Fitting a helical minibinder to the methylase M.HgiDII

The surface covered on the type II methylase M.HgiDII is a patchwork of helices and loops, with charged, polar and hydrophobic side chains. The binder is an 80-residue helical miniprotein. All structures here are computed rather than measured, as is every judgement that a change strengthens, weakens or maintains binding.

Target sequence: MVGAVIDLFCGVGGLTHGLILEGFGVLAGIDNDPSCKYAYEQNNRTRFIEKSISEVDGRELNALYPNNQHKILVGCAPCQDFSQYTKKSRTGTKWQLLTEFSRLIREIEPDIISMENVPEVRTFNRGEVFNNFIQSLEQLGYHVSHSVVHCPDYGIPQQRDRLVLFAAKQGVIKIIPPTHTPENYRTVRDVIGSLATNYSGGHWEGDSMHAASRLEDINLRRIQHSVPGGTWADWPEELIAECHKKESGESYGSVYGRMEWDKVAPTITTQCNGYGNGRFGHPEQDRAISLREAALLQTFPRSYQFAPEGQLKFKTVSRQIGNAVPVALGRVIAKSIKRFLEGLHERQRVRIII

Starting binder: NLEREIATLQAKIKDLQHQYDFAEYNLKEVVKEREAKGKKTPEVREDYDEHLAFLQAEIDFLAFQLAGLQEELAEKLAAQ

Here is the predicted structure of the unmutated complex.
Amino acid sequence: MVGAVIDLFCGVGGLTHGLILEGFGVLAGIDNDPSCKYAYEQNNRTRFIEKSISEVDGRELNALYPNNQHKILVGCAPCQDFSQYTKKSRTGTKWQLLTEFSRLIREIEPDIISMENVPEVRTFNRGEVFNNFIQSLEQLGYHVSHSVVHCPDYGIPQQRDRLVLFAAKQGVIKIIPPTHTPENYRTVRDVIGSLATNYSGGHWEGDSMHAASRLEDINLRRIQHSVPGGTWADWPEELIAECHKKESGESYGSVYGRMEWDKVAPTITTQCNGYGNGRFGHPEQDRAISLREAALLQTFPRSYQFAPEGQLKFKTVSRQIGNAVPVALGRVIAKSIKRFLEGLHERQRVRIII
Amino acid sequence: NLEREIATLQAKIKDLQHQYDFAEYNLKEVVKEREAKGKKTPEVREDYDEHLAFLQAEIDFLAFQLAGLQEELAEKLAAQ
Repeated sequence: MVGAVIDLFCGVGGLTHGLILEGFGVLAGIDNDPSCKYAYEQNNRTRFIEKSISEVDGRELNALYPNNQHKILVGCAPCQDFSQYTKKSRTGTKWQLLTEFSRLIREIEPDIISMENVPEVRTFNRGEVFNNFIQSLEQLGYHVSHSVVHCPDYGIPQQRDRLVLFAAKQGVIKIIPPTHTPENYRTVRDVIGSLATNYSGGHWEGDSMHAASRLEDINLRRIQHSVPGGTWADWPEELIAECHKKESGESYGSVYGRMEWDKVAPTITTQCNGYGNGRFGHPEQDRAISLREAALLQTFPRSYQFAPEGQLKFKTVSRQIGNAVPVALGRVIAKSIKRFLEGLHERQRVRIII
Repeated sequence: NLEREIATLQAKIKDLQHQYDFAEYNLKEVVKEREAKGKKTPEVREDYDEHLAFLQAEIDFLAFQLAGLQEELAEKLAAQ
């Protein structure tokens, strides 16, 4: 259990919390969003450093590491500029996060690296950006591995695919095997089915996070005509949305849809607390999922505090939850690193005995 | 096996295309709402502008995902 961690782009601490639950020491999280500081520090009892990654001096971070522990550097990917794909503007000609991550890796020289990203980082610019990143790590002496994680395979109750990369100087880190199959995935029911009943625009006195957005009248009528797994085809004509009136409208079945109790949730996005933003309707109640429900589907514990008493800002917390690494994915990353370290110590013990 | 991979990609593309089209619809609706309500105060206008920037970033990402899957599908169809 020997290793000290710095968490880049830490947000509200999904990855950090997963690491702490597996016995790692997290020295600090870095993020430029000051709204994340309370949740990060309150739930993890560790330091939040408010800085843009481009302003961070890796030598200053390196000085935080104790001399007698493995240096571990982890991070998730914040949003990259993809505007070139809509042909509306020209910004972001490179994957800036990989550039800054590479710089910090050179300045710190960590023993172990882990990065979480969208799977599409592998194919961006015909793979050149990702392959150059891997090559730069290999030139520094790291053994690199990566895979696309299907989150339900690890008991995370949402349809979410993420790239997980490991790099280590002392060997190849392998992700732990899947813990679940489709027959025993955790479901929406398993995670939110016991929460108190709520309503559109509702607030629950027992938990300020159990708050749902208020639906406009048309959307309240739409959800009232919807069943879990159903489509807009059951709506009266006057309720049909314009996106559903397009020539290919039958394919829009998930938009304005309800979640299904006995399946995994859709990807929890920063827009997941709005009914019209996907299949984010509650399975039975005439509302979108609450902030608490979104947090639970991202595998945050019920005790996780996102804001000080009386200071909860709905849109801010929704964004924080949608941007987070699921806590359980953080645990998968932690367990994979821990398994590697245990194997390394065992090999070193055998060599000494011989 | 190739036939199953093609069918899987086609289903993913169809779902992502649907998400993209809806995100554009949602953007248009928020633009209308901003035009109706965004003149009230600078704070209200800034809130709408932040929301619209976020929605546009989501649309941009969906377009990126679609382009990647469409290229993958084209490669598999050519191998058929």

If we make H18R, F61L and F64L in the binder, do we lose affinity? Yes, predicted affinity falls. The first helix gains a positive charge and the second trades two aromatic rings for leucines. Neither this candidate nor the start has a reliable placement on the target, so contacts cannot explain the loss.

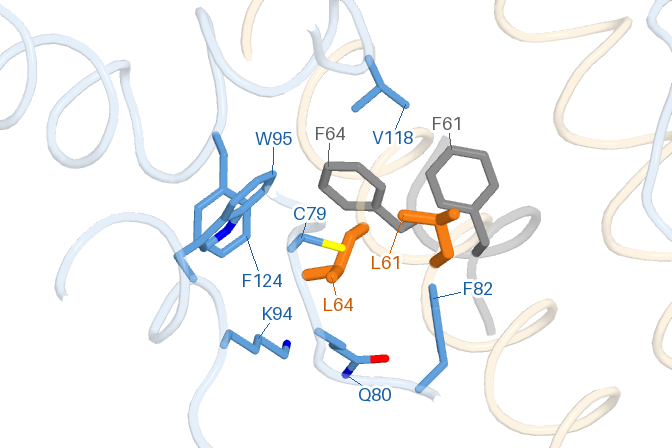
F61L and F64L near target F82, V118 and F124, with old side chains gray, new ones orange and target residues blue. Only one of the repeated predictions is pictured each time, with dashes for its possible hydrogen bonds; the text follows the consensus of the predictions, so the two can differ.

Do H18V, E24Q, L27Y and D60Q weaken or strengthen the binder's grip? They are predicted to weaken it. Two acids become neutral amides, histidine becomes a branched hydrophobe, and leucine becomes aromatic. The binding arrangement remains uncertain, as does the cause.

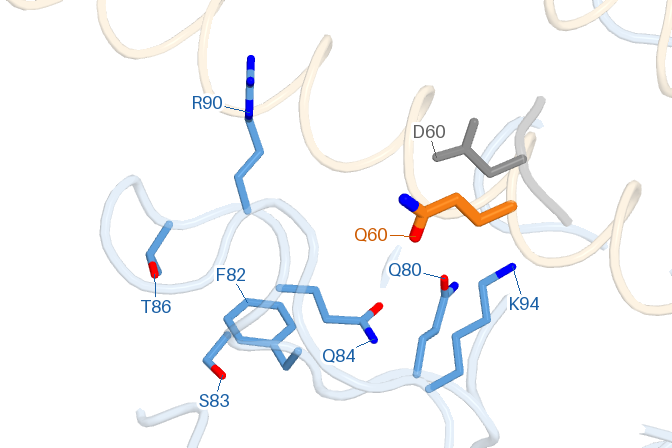
D60Q near target Q80, F82, R90 and K94.

What is the verdict on H18E, Y25S and F64K? Unfavourable, with weaker predicted binding. Replacing two large aromatics with polar residues removes surface that could be buried, but there is no trustworthy complex in which to check that explanation.

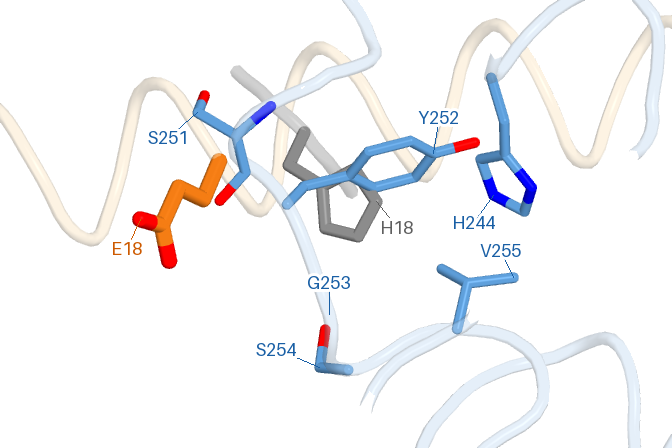
H18E near target S251, Y252 and V255.

Would you keep or drop the candidate with Y25S, F54E, F64Y and Q65V? Drop it; modelled binding suffers. Three aromatic positions become more polar and a glutamine turns hydrophobic, again with no dependable contacts to interpret. The start remains the best design so far.

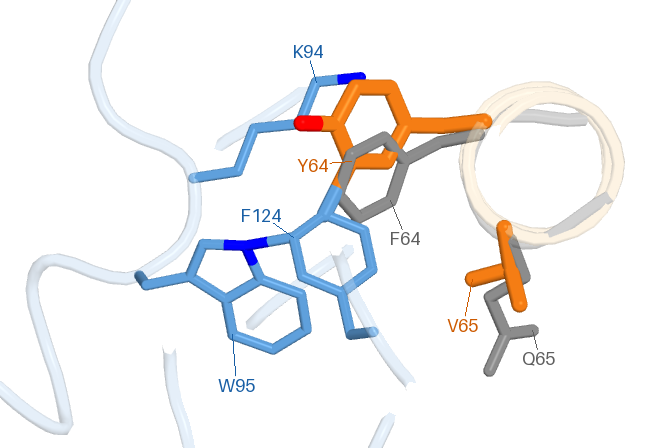
F64Y and Q65V near target K94, W95 and F124, with the old binder laid onto the new pose.

Would you expect H51D, F54N, F61L and E71D to help the binder engage the target? Yes, they are predicted to help greatly. The binder now has a credible placement, with all four residues touching the target from the second helix. D51 forms a salt bridge with target K315, N54 lies against target R319, and L61 meets the hydrophobic target residues F82 and V118. D71 rests against target R126 and hydrogen bonds to the backbone of N125 and R126 in that loop.

Polar groups meet basic residues and leucine meets a greasy patch, a plausible match, though no single change can take the credit. All four are carried forward.

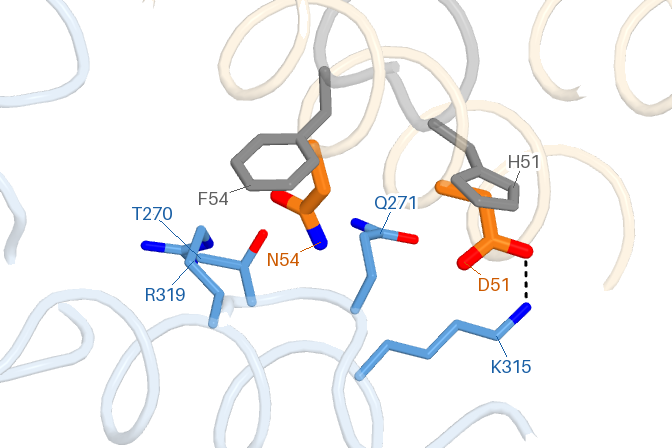
F54N and H51D near target T270, Q271, K315 and R319.

Is there any binding benefit from D51M, Q65I and D71E? None; the set is a predicted liability. M51 still touches target K315 but cannot form the salt bridge, and I65 touches target E120 without glutamine's hydrogen bond. E71 loses the loop backbone bonds and only grazes target T123, suggesting that one extra methylene misplaces the carboxylate. The bond from binder G68 to target T123 and the salt bridge from binder K37 to target E216 also disappear, so the cause may be shared.

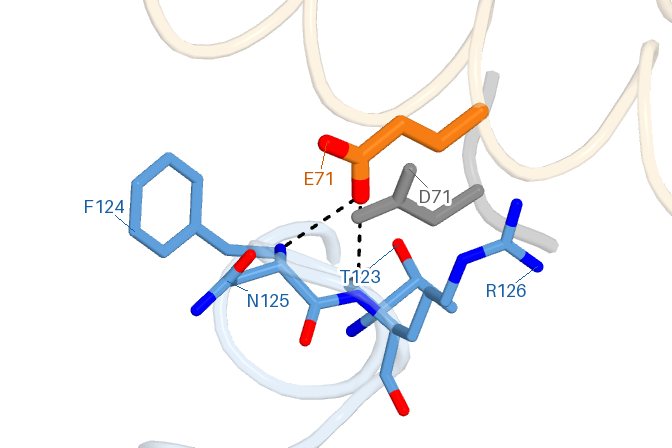
D71E beside target T123, F124, N125 and R126.

If we make E24Y and G68F, do we lose affinity? Yes, computed affinity drops. Binder position 24 has no lasting target contact in either form. G68 makes a backbone hydrogen bond with target T123, whereas F68 leans on target F124 and N125, and the binder sits differently. The ring may prevent the close approach that glycine allows.

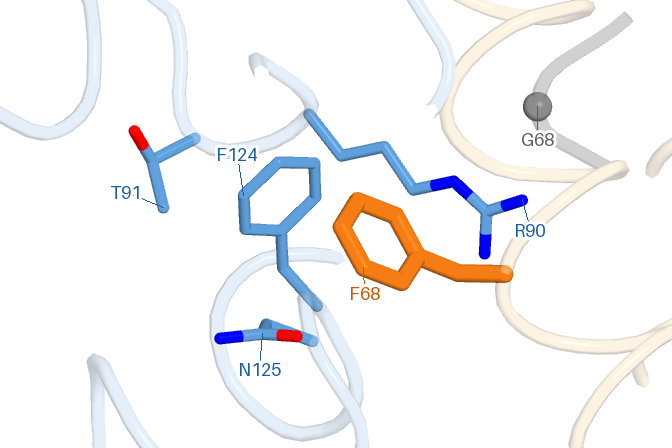
G68F near target F124 and N125, with the old binder laid onto the new pose.

Do D51H and D71N loosen or tighten the grip? They loosen it, according to the prediction. H51 stays against target K315 but gives up the salt bridge. N71 still touches target R126, yet its hydrogen bonding moves from the target backbone at N125 and R126 to that at T123. Asparagine has aspartate's size but replaces an acceptor oxygen with a donor group, which may suit this loop less well. Either change could be responsible.

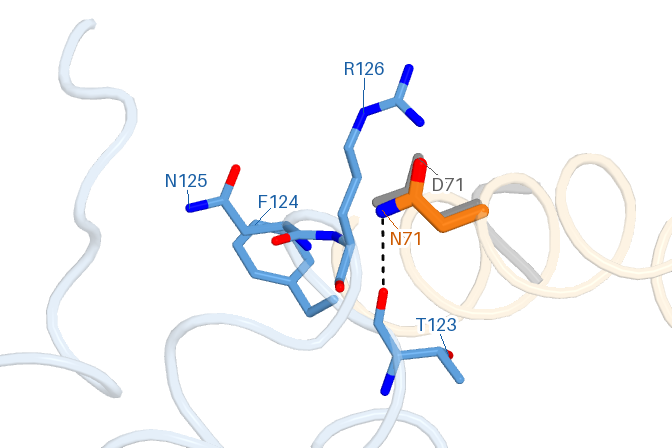
D71N beside the target loop from T123 to R126.

What is the verdict on E33K, N54A, G68L and L69H? Strongly unfavourable, with much weaker modelled binding. Locally, much looks attractive: K33 turns a like-charge encounter with target E216 into a salt bridge, H69 adds a hydrogen bond to target E120, and A54 still touches target R319.

However, L68 exchanges glycine's backbone bond for packing against target E120, T123 and F124. Contacts shift elsewhere too: binder F22 leaves target Y252, binder K37 loses target E216, and binder F64 moves from target V118 to E120. Bulk at position 68 may displace the helix, though it is not tested alone.

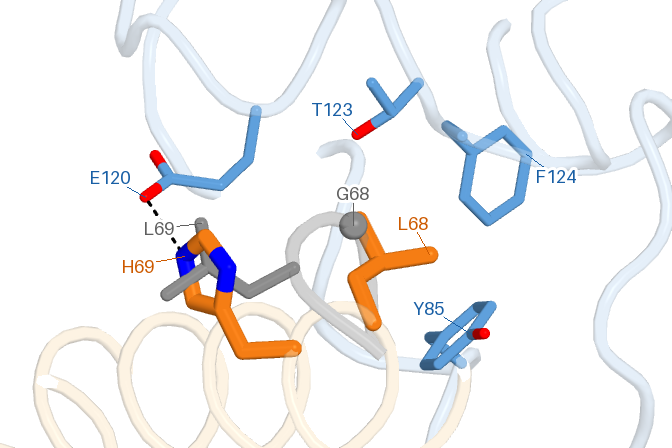
G68L and L69H near target Y85, E120, T123 and F124.

Would you keep or drop E50A, E58D and E72I? Drop them; predicted binding suffers badly. E50 touches target K315, hydrogen bonds to target T316 and pairs with target R319, and alanine keeps none of this. D58 gains a hydrogen bond to target T270 and I72 retains contact with target T123, but binder D71 loses its loop backbone bonds. Losing polar anchors at two distant sites probably outweighs the gain.

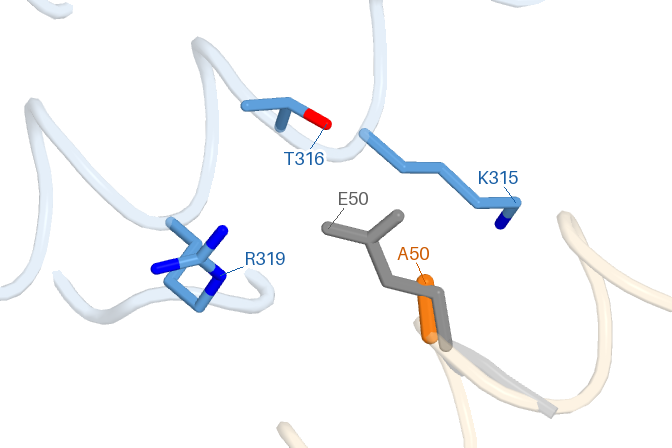
E50A near target K315, T316 and R319.

Would you expect D21Q, Y25F, E58K and L61S to help engagement? No, they should hinder it severely, and the binder can no longer be placed reliably. Beforehand, D21 touches target Y252, Y25 touches target C243, E58 skims target T269 and Q271, and L61 covers target F82 and V118. Serine would cover that hydrophobic patch poorly, and the charge reversal at 58 may add to the cost, but both are inferences from the old contacts.

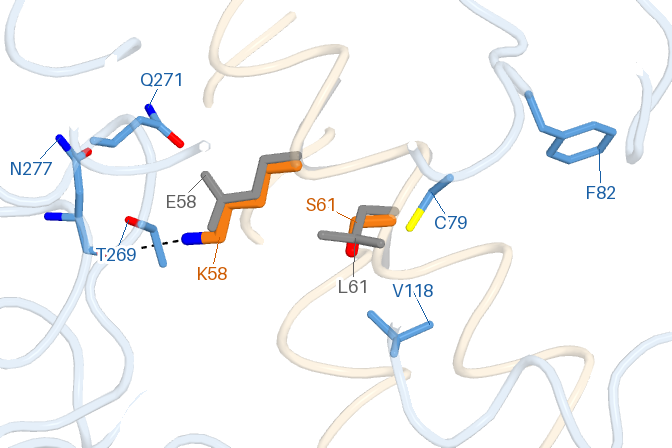
L61S and E58K near target F82, V118, T269 and Q271.

Any binding benefit from N26D, D51H, N54D and D71E? None; together they are a computed liability. D54 gains a salt bridge with target R319, but H51 loses the one with target K315. D26 gives up a hydrogen bond to target N277, and E71 touches target T123 and R126 without aspartate's backbone bonds. Binder F22 and Y25 also part from target Y252 and C243. One new charge pair apparently cannot repay these losses.

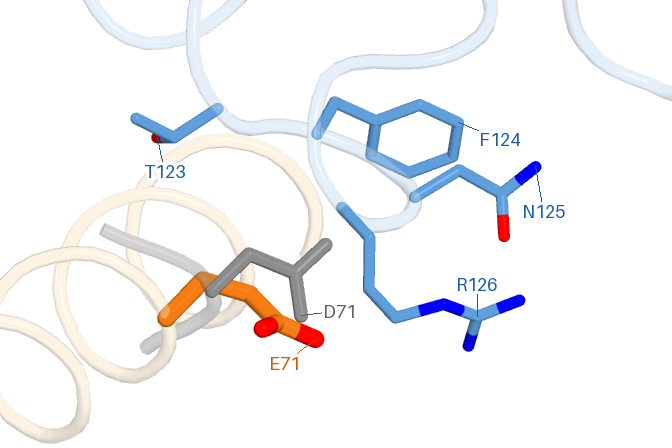
D71E with target residues T123 through R126.

If we make D51Q and A57G, do we lose affinity? No, we gain predicted affinity. Q51 remains against target K315 without a salt bridge, and position 57 has no persistent contact as alanine or glycine. Elsewhere, binder N54 gains a hydrogen bond to the backbone of target K315, and binder D71 adds packing against target N125. A small settling of the helix is possible, but the changed residues' own contacts do not explain the gain. This becomes the best design so far.

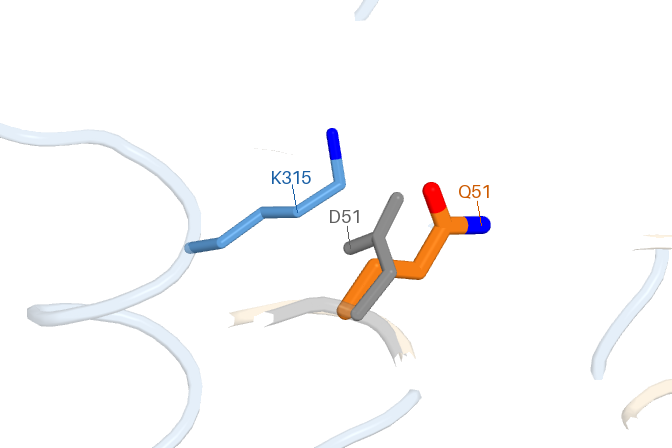
D51Q beside target K315.

Do R34K, D47Y and Q51D weaken or strengthen the grip? They strengthen the modelled grip. Position 34 makes no stable contact either way. Y47 gives up aspartate's salt bridge with target K315 while still lying against that lysine, and D51 restores its own. Binder E46 gains a salt bridge with target K313 and binder N54 reaches target T270, although binder E50 no longer touches K315. One acid and one aromatic ring may complement lysine's charged tip and hydrocarbon stem well. All three changes are carried forward.

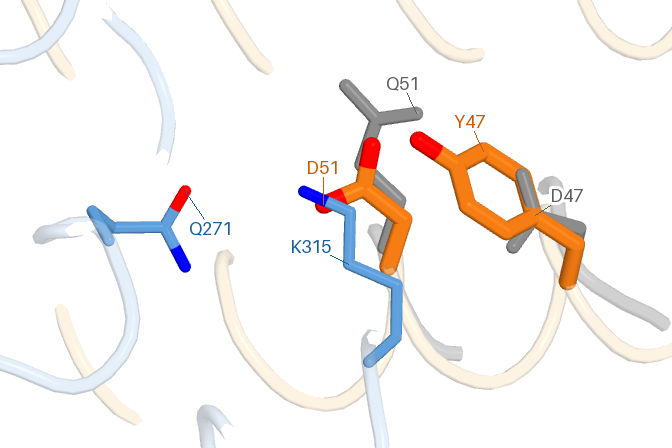
Q51D and D47Y near target Q271 and K315.

What is the verdict on A53P and L69I? Very unfavourable, with far weaker binding expected. I69 touches target E120 just as leucine does. A53 has no regular target contact and P53 merely brushes target Q80, but proline lacks the backbone NH that a helix needs. Distortion could explain why binder E50 loses its salt bridge with target R319, despite new contacts with target K315 and T316, and why binder E46 loses its packing against target K313.

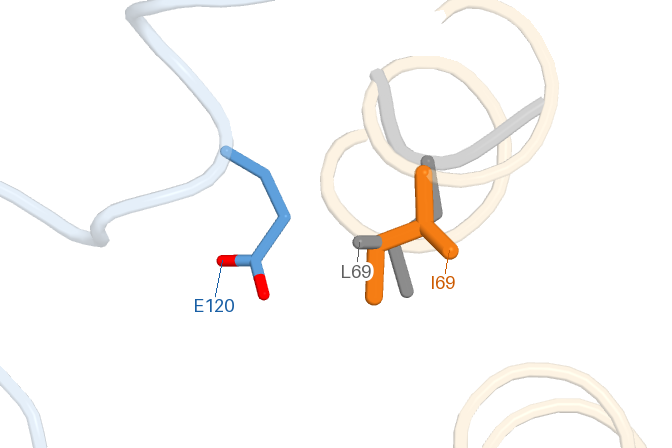
L69I beside target E120.

Would you keep or drop E50L, D51Y, G57Y and D60Q? Drop them; computed binding falls sharply, leaving no reliable placement. The changes remove the acids that pair with target R319 and K315, a likely cost. Neither G57 nor D60 has a consistent contact to lose, although a tyrosine at 57 might crowd the interface.

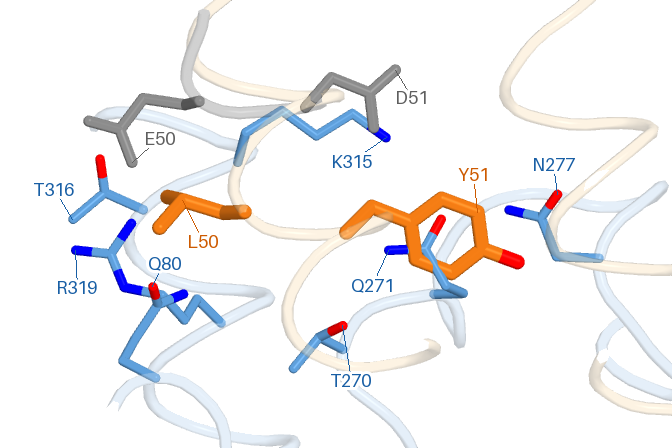
D51Y and E50L near target K315, T316 and R319, with the candidate laid onto the earlier design's pose.

The best design overall is the one produced by R34K, D47Y and Q51D. It differs from the start by R34K, D47Y, H51D, F54N, A57G, F61L and E71D, and is predicted to bind far better, with a confidently modelled interface.

Final binder: NLEREIATLQAKIKDLQHQYDFAEYNLKEVVKEKEAKGKKTPEVREYYDEDLANLQGEIDLLAFQLAGLQDELAEKLAAQ

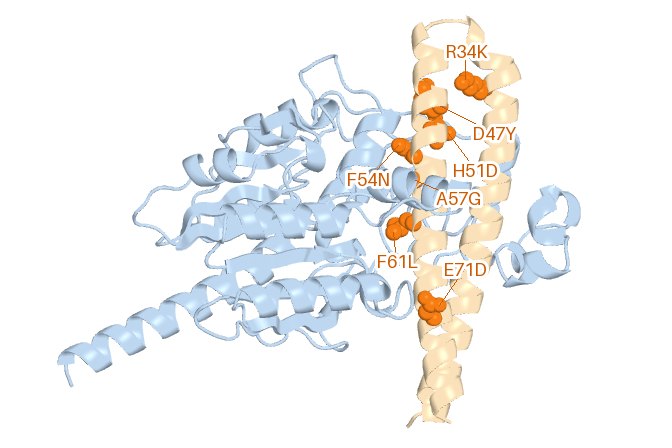
The whole final complex, with the target pale blue, the binder pale orange and side chains that differ from the start as orange spheres.

The predictions favor a second helix that presents acids to the target's basic patch: binder E46 to K313, D51 to K315 and E50 to R319, supported by binder Y47 and the small amide N54. Every candidate that loses the E50 salt bridge fares much worse, whereas position 51 can accommodate glutamine, at least alongside G57. Farther along, they favor glycine at 68 and the short acid D71 against the target loop around T123 to R126.

Between these sites, binder F64 covers target V118, V121 and F124, and binder Q65 hydrogen bonds to target E120. Leucine is retained at 61, though its earlier contacts are not evident in the final complex. The first helix supplies aromatic packing through H18, F22 and Y25 around target Y252 and C243, a hydrogen bond from N26 to target N277, and a salt bridge from K12 to target E120.

Because the changes come in groups, these preferences are inferences. On that footing, the predictions favor avoiding bulk at 68, a longer or neutral residue at 71, loss of the acid at 50, and proline within the second helix.